The binder, an antibody Fv, covers a surface made mostly of loops on an F5/8 type C domain-containing protein from Planctomycetota. This patch includes the start of the chain and mixes exposed charges with hydrophobic side chains. All structures and binding effects described here come from computation rather than experiment.

Target: MAWRERLLIGRPVDYNAAGMKGLWAWFLGCAIPLAGCGPVPLYAPSAGGYLGPSITPRRRWVLSGTLAGPALAVDGDLVTAARAARDQLDAHLIIDLKEPCVFQSVIIDHGAAAGGHCRLVALDTSVDGTRWRRRYAAAGTRRVTVLCLPEVVLARYVRLRCVVPGPGRWTIAEVYLQ

Starting binder: VH: QVQLKQSDAELVKPGASVKISCKASGYTFTDYLLHWVKQKPEQGLDWIGYIEPYEGNTKYNEKFKDKVTLTADKSSSTASMHLNSLTSEDSAVYFCKRNSWKGIYWGQGTTLTVSS VL: DILMTQSHKFMSTSVGDRVSITCKASQDLYKNLAWYQQKPGRSPKVLIYSASKRHTGVPDRFTGSGSGTDFTLTISNVQSEDLTDYFCQQGKTDRLTFGVGTKLELK

The predicted pose of the binder on its target:
């Protein structure tokens, strides 16, 4: 029995369920490379010109949080990873993008670790690193968890939190924004 | 059944060093954080820090960073806390603690007395 | 760090009374708070977790309530064995912080 009450964030907005029957019918002339983003298709102009600034290169990012080895989540090596302890209460990774960036998805590659995903993972964002907004929460999946946001988000800081622990140690071998 | 068994009470002189151990059983030692907590009767409980035993990563309360070193021995499933340069302010009961979603477990405590 | 405040260090009561012990957090915990009982020379014993959920084997005269920053442990029909120390712990972060405790004494 868990001593800490689970923080149950509501399921993703139900509009995702409508797309499961016909993912094709939701693309309005746009090729969306987000096959793991669920049923809602995205209309996305080029990232550099859509609604704001381009995503900074990962080599500029500064990672922090409570996971061990946080910088290993962006080192380009799927053999290394940022990792939580099993069932860690306050397991999260913070990404300082160094500048406000516009993005609509977060991709987490858990690497080869069995059970490296959370049961429930949440995305928070901030423009100043101190005031945070919950943007999304979804079930994690092996091998890759994709958080498909319903709208484009502007943020400098991204926080990924394991809200409900998975079957093993939460493991982030690589993380990407799109 | 999760158990955290700590080493016996210590009586030591000022300026010495001491090692307090915590042997874990009933769970996979390397999977969970192990915390250390100091208790003085009138000052309550102070969190000292934790060790993640798989890789040996530690986090310390800044108050204890220069006083305490945390280690873990995977082969014996034993975490240890080394306290240096002891003073009477270090006299306390010290607990190891597993504090996770799967449950809360305390060691029985180790009394440290620093006396001339 | 999240500061946990118990405003009363000592409280006097009588067997059979109802007493409430309070705990205030410097940040919103939602319901991530535990209550412990500790007798002299012993390890803390979990009474309440998740603000209001009674741990296995804990008598139902112990109840927890509250959320956010204000939490209460209520002991109804106080027994003589309840005249000991009680403290809270926040469960939001892995930098553990505790209330200083409230000692329940015989009036």
């Amino acid at each position: 029995m868990a001593w800490r009450e689970r923080l149950l964030i509501g399921r993703p907005v139900d509009y995702n369920a409508a797309g499961m029957k016909g993912l094709w019918a939701w693309f309005l002339g746009c090729a969306i490379p987000l096959a793991g983003c669920g049923p809602v298709p995205l209309y996305a102009p080029s990232a550099g010109g859509y609604l704001g600034p381009s995503i900074t290169p990962r080599r500029r990012w500064v990672l922090s949080g409570t996971l061990a080895g946080p910088a290993l989540a962006v080192d380009g090596d799927l053999v290394t990873a940022a990792r939580a302890a099993r069932d860690q209460l306050d397991a999260h990774l913070i990404i300082d993008l160094k500048e406000p960036c516009v993005f609509q998805s977060v991709i987490i590659d858990h690497g080869a670790a069995a059970g490296g995903h959370c049961r429930l993972v949440a995305l928070d964002t901030s423009v100043d690193g101190t005031r945070w907004r919950r943007r999304y929460a979804a079930a994690g999946t092996r091998r890759v968890t994709v958080l498909c946001l319903p709208e484009v988000v502007l943020a400098r800081y991204v926080r990924l939190r394991c809200v409900v622990p998975g079957p093993g140690r939460w493991t982030i071998a690589e993380v990407y924004l799109q | 059944q999760v158990q955290l068994k700590q080493s016996d009470a210590e009586l030591v002189k000022p300026g010495a060093s001491v090692k307090i151990s915590c042997k874990a059983s009933g769970y996979t030692f390397t999977d969970y954080l192990l915390h250390w907590v100091k208790q003085k009767p009138e000052q309550g409980l102070d969190w000292i820090g934790y060790i993640e035993p798989y890789e040996g990563n530690t986090k310390y309360n800044e108050k204890f960073k220069d006083k305490v070193t945390l280690t873990a021995d995977k082969s014996s499933s034993t975490a240890s806390m080394h306290l240096n340069s002891l003073t009477s302010e270090d006299s306390a009961v010290y607990f190891c603690k597993r504090n996770s979603w799967k449950g809360i477990y305390w060691g029985q405590g180790t009394t440290l007395t620093v006396s001339s | 760090d999240i500061l946990m405040t118990q405003s009363h260090k000592f409280m006097s009561t009588s067997v059979g009374d109802r007493v409430s012990i309070t705990c205030k957090a410097s940040q919103d915990l939602y319901k991530n708070l535990a209550w412990y009982q500790q007798k002299p020379g012993r390890s803390p014993k979990v009474l309440i977790y998740s603000a209001s959920k009674r741990h296995t084997g804990v008598p139902d005269r112990f109840t927890g309530s509250g959320s956010g920053t204000d939490f209460t442990l209520t002991i109804s029909n106080v027994q003589s064995e309840d005249l000991t120390d009680y403290f809270c712990q926040q469960g939001k972060t892995d930098r553990l912080t505790f209330g200083v405790g409230t000692k329940l004494e015989l009036k």

H: and L: mark the binder's heavy and light chains, numbered sequentially rather than by an antibody scheme; unprefixed residues belong to the target. The baseline is the best design so far.

## Mutant 1

Problem: What does H:W101R + L:N32F do in CDR-H3 and CDR-L1?

Solution: Predicted binding is sharply reduced. In the baseline, H:W101 lies against R4, E5, R6, D87, L89 and P165, and L:N32 hydrogen-bonds to R4. Phenylalanine cannot make that side-chain bond, but the mutant has no reliable pose, and either mutation could be responsible.

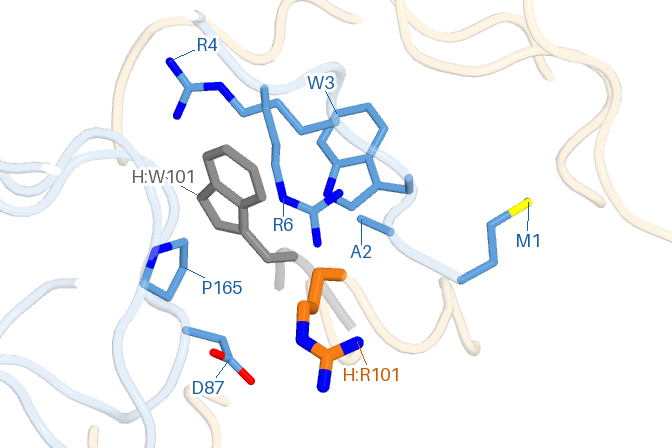
H:W101R overlaid on the baseline pose near W3, R4, D87 and P165, with the old side chain gray, the new one orange and the target blue. Throughout, dashed lines are the polar contacts of just the one model drawn; the text counts only contacts that most of the models share.

## Mutant 2

Problem: How does H:T30D + H:Y50D fare in CDR-H1 and CDR-H2?

Solution: It is predicted to bind far worse. H:T30 only grazes R169, and H:Y50 grazes T66 and Q88. No dependable pose emerges, and such faint contacts do not explain the loss.

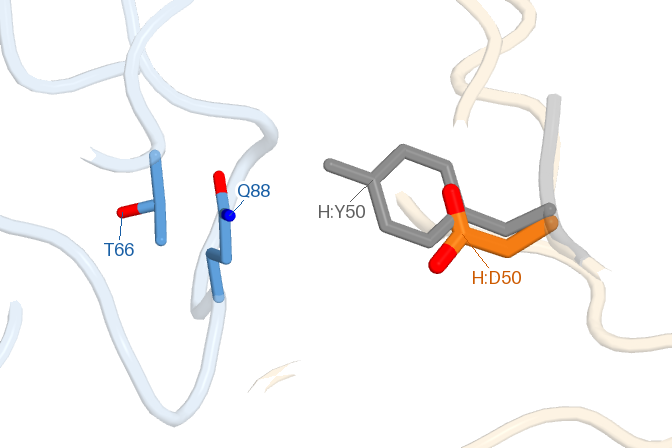
H:Y50D overlaid on the baseline pose beside T66 and Q88.

## Mutant 3

Problem: What follows from H:G103P + L:T93R, one in each CDR3?

Solution: The pair is expected to hurt badly. H:G103 brushes M1 and W3, and L:T93 brushes D90. Proline may constrain the heavy-chain loop unfavorably, though the mutant's placement is too uncertain to tell.

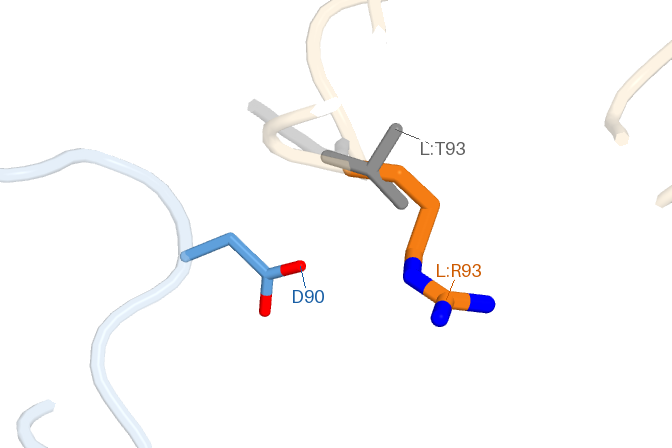
L:T93R overlaid on the baseline pose beside D90.

## Mutant 4

Problem: What is the effect of H:E52Y in CDR-H2?

Solution: It is predicted to be strongly deleterious. H:E52 forms a salt bridge with R169, which neutral tyrosine cannot keep. That probably matters in this baseline, since the mutant finds no convincing pose.

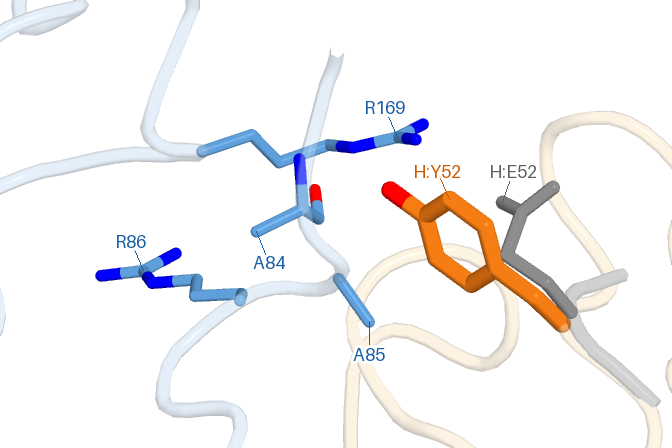
H:E52Y overlaid on the baseline pose near A85, R86 and R169.

## Mutant 5

Problem: How does H:Y32L + H:W101P affect CDR-H1 and CDR-H3?

Solution: Predicted binding falls steeply. H:Y32 rests on R86 and D87, while H:W101 makes backbone hydrogen bonds with W3 and D87. Proline lacks a backbone NH and both replacements are smaller, so bonding and packing may suffer, but the pose is unresolved.

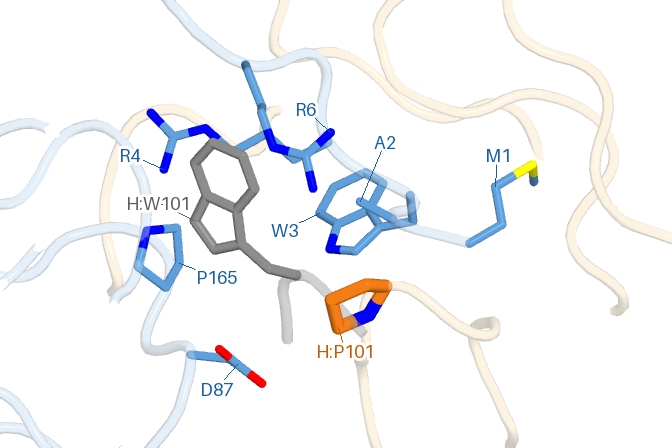
H:W101P overlaid on the baseline pose near W3, D87 and P165.

## Mutant 6

Problem: What happens with H:S100D + L:N32D, in CDR-H3 and CDR-L1?

Solution: The mutant is predicted to bind much worse. H:S100 sits against D87, so aspartate there may be repelled. L:D32 could in principle pair with R4, as L:N32 does, but no trustworthy pose shows this.

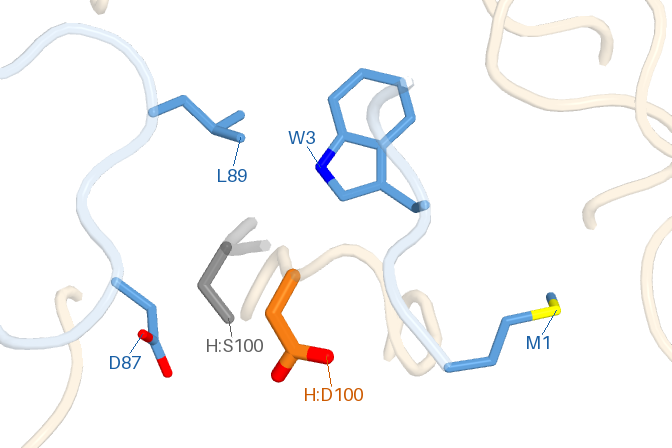
H:S100D overlaid on the baseline pose near W3, D87 and L89.

## Mutant 7

Problem: What does H:T30S do in CDR-H1?

Solution: Predicted binding is improved, and this becomes the baseline. Serine, one methyl group smaller, grazes R169 just as threonine did, while L:S50 loses a hydrogen bond to the E5 backbone. The contacts leave the gain unexplained.

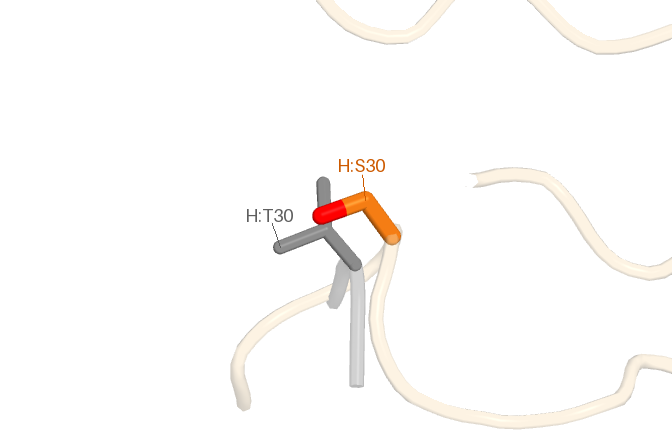
H:T30S, with no target residue close enough to draw.

## Mutant 8

Problem: How does L:K92G + L:D94F fare in CDR-L3?

Solution: It is expected to hurt considerably. L:D94 hydrogen-bonds to Q88 and the D90 backbone, whereas phenylalanine lies against T66 instead. L:G92 gains backbone bonds to D90 and the target's H92, but the binder shifts and H:W101 leaves R4 and R6. The lost polar anchor is a plausible cause.

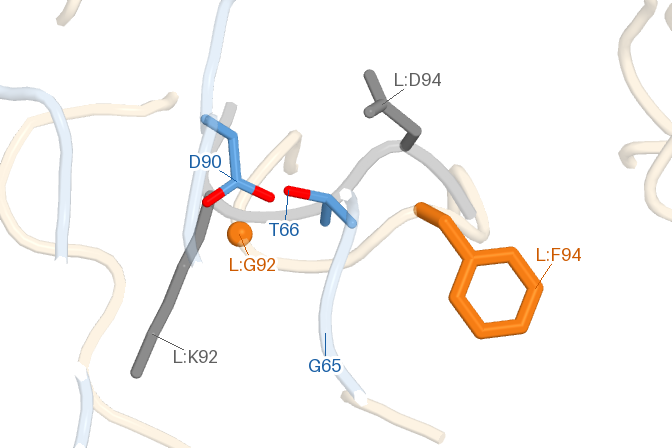
L:K92G + L:D94F near G65, T66 and D90, with the old binder overlaid on the new pose.

## Mutant 9

Problem: What does H:E52Y do now that the baseline carries H:S30?

Solution: Again it is predicted to bind far worse. The salt bridge to R169 is given up and no reliable pose results, so H:S30 apparently cannot compensate.

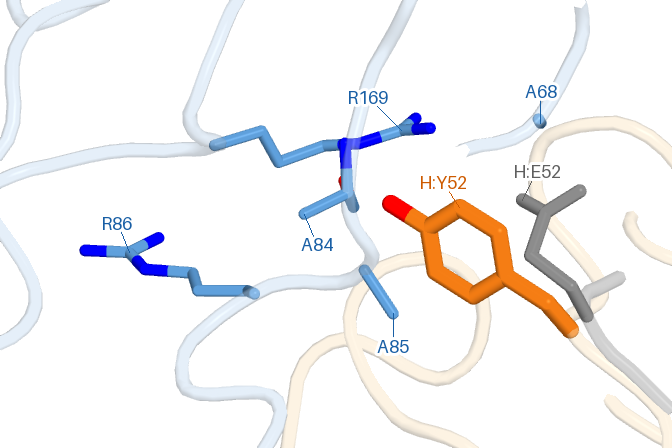
H:E52Y overlaid on the baseline pose near A68, A85 and R169.

## Mutant 10

Problem: What comes of H:S30V + H:Y32F in CDR-H1?

Solution: The pair is predicted to be highly deleterious. Both mutations remove a hydroxyl. H:S30 hardly reaches R169, but H:Y32 now hydrogen-bonds to D87, making its hydroxyl the likelier loss. With the pose uncertain, this remains an inference.

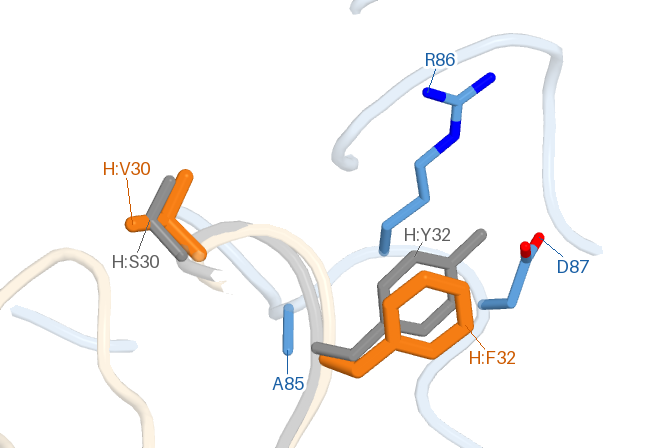
H:S30V + H:Y32F overlaid on the baseline pose near A85, R86 and D87.

## Mutant 11

Problem: How does H:D31Y + H:N99D affect CDR-H1 and CDR-H3?

Solution: Predicted binding is greatly reduced. Tyrosine cannot keep the salt bridge from H:D31 to R86, and H:N99, which skims W3 and L89, becomes charged near hydrophobic groups. Either may contribute; the mutant cannot be placed reliably.

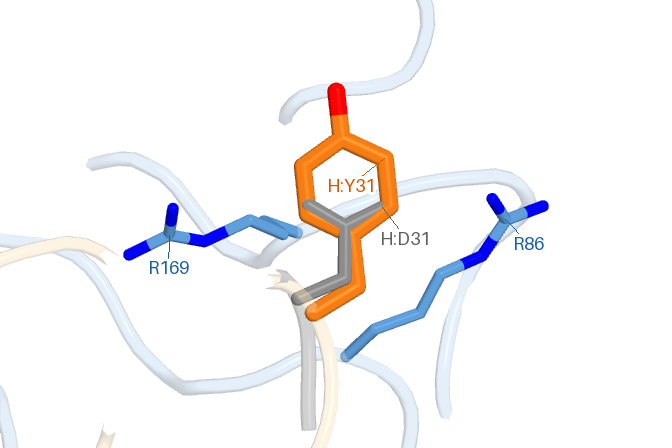
H:D31Y overlaid on the baseline pose beside R86 and R169.

## Mutant 12

Problem: What does H:Y54E + H:W101R do in CDR-H2 and CDR-H3?

Solution: It is predicted to bind better, and both mutations enter the baseline. H:E54 lies against R169, as the tyrosine did. H:R101 gives up packing on R4 and R6 but keeps D87, L89 and P165, bonds to the W3 backbone and forms a salt bridge with E5. New salt bridges also join H:K102 to D87 and L:D28 to R6, although L:K53 loses its own with E5.

Better charge matching may explain the gain, but neither mutation is isolated. Arginine's fit here suggests that L:N32F was the trouble in mutant 1, though the backgrounds differ.

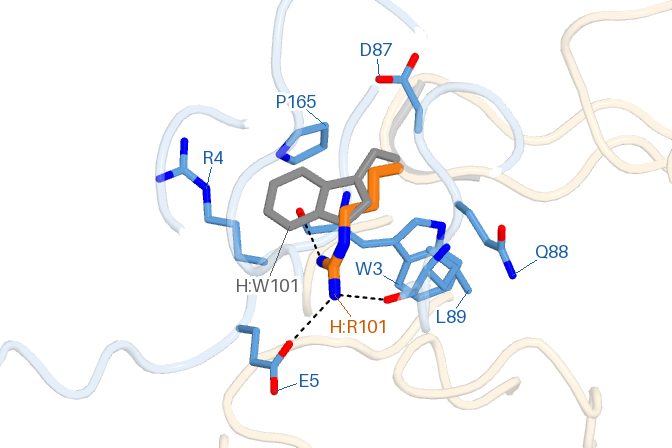
H:W101R among W3, E5, D87, L89 and P165.

## Mutant 13

Problem: What follows from H:I104H + L:N32Y, in CDR-H3 and CDR-L1?

Solution: These mutations are expected to hurt severely. H:I104 nestles against M1 and W3, while L:N32 touches W3 and bonds to the R4 backbone. Neither replacement holds a stable contact, the binder moves, and the H:D31 salt bridge to R86 breaks. The rings may fit poorly beside W3.

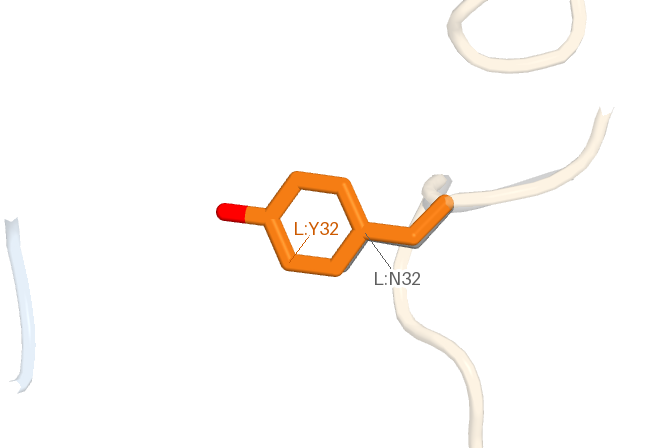
L:N32Y with the old binder overlaid on the new pose and no target residue close enough to draw.

## Mutant 14

Problem: How does H:E52Y + L:L29I fare in CDR-H2 and CDR-L1?

Solution: The pair is predicted to be beneficial and is carried forward. H:Y52 trades the R169 salt bridge for packing on L67, A68 and A85 and hydrogen bonds to Q88 and the T66 backbone. H:E55 takes over the pairing with R169, while H:Y32 lets go of D87. L:29 has no lasting target contact before or after.

Unlike in mutants 4 and 9, H:E54, H:R101 and L:I29 are present. Any of them may let the loop settle with tyrosine in place.

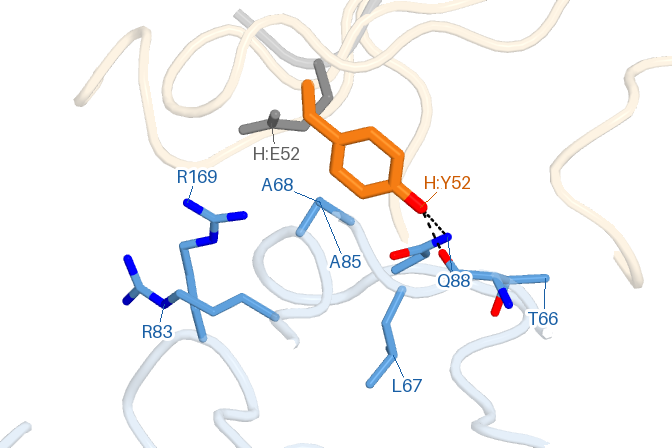
H:E52Y among T66, L67, A68, A85, Q88 and R169.

## Mutant 15

Problem: What is the effect of H:D31N + H:Y52N in CDR-H1 and CDR-H2?

Solution: Predicted binding is heavily reduced. H:N31 keeps the backbone bond to R86 and hydrogen-bonds to R169, but loses the R86 salt bridge. H:N52 only skims A68, A85 and Q88, probably being too short to replace the ring. The R169 salt bridge passes from H:E55 to H:E54, and H:R101 loses its backbone bond to D87.

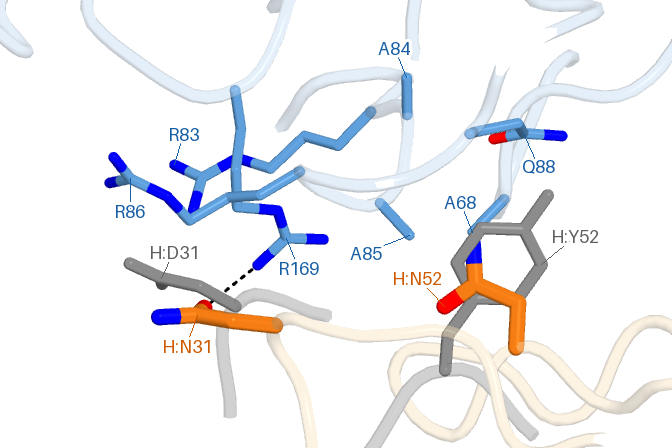
H:D31N + H:Y52N near A68, A85, R86, Q88 and R169.

## What the target wants

The best design is mutant 14, carrying H:T30S + H:E52Y + H:Y54E + H:W101R + L:L29I. It is predicted to bind far better than the start, with a confidently modelled interface.

Final binder: VH: QVQLKQSDAELVKPGASVKISCKASGYTFSDYLLHWVKQKPEQGLDWIGYIYPEEGNTKYNEKFKDKVTLTADKSSSTASMHLNSLTSEDSAVYFCKRNSRKGIYWGQGTTLTVSS VL: DILMTQSHKFMSTSVGDRVSITCKASQDIYKNLAWYQQKPGRSPKVLIYSASKRHTGVPDRFTGSGSGTDFTLTISNVQSEDLTDYFCQQGKTDRLTFGVGTKLELK

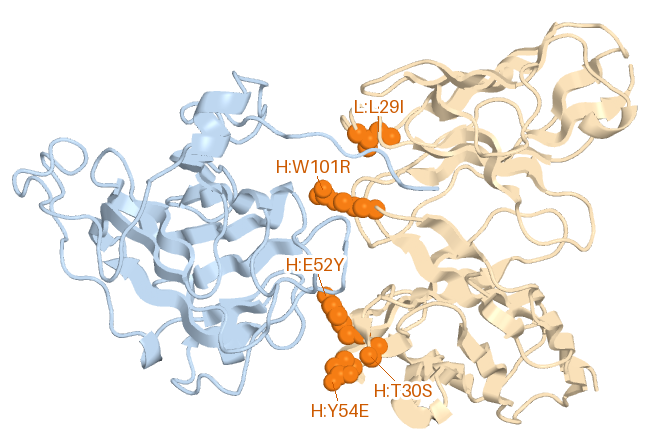
The final complex, with the target pale blue, the binder pale orange and the changed side chains as orange spheres.

The predictions favor acids facing the target's arginines: H:D31 at R86 and H:E55 at R169. In this final background, they favor tyrosine at H:52, covering L67, A68 and A85, and arginine at H:101, bonded to the W3 and D87 backbones and reaching L89, V163 and P165. Hydrophobic H:I104 covers M1 and W3, H:Y32 rests on R86, and polar L:D94 holds Q88 and the D90 backbone.

They disfavor leaving R169 without an acidic partner. More tentatively, since these mutations came in pairs, they argue against proline or added acids in CDR-H3, replacing L:N32 or H:Y32, and removing the charge at H:31 or L:94.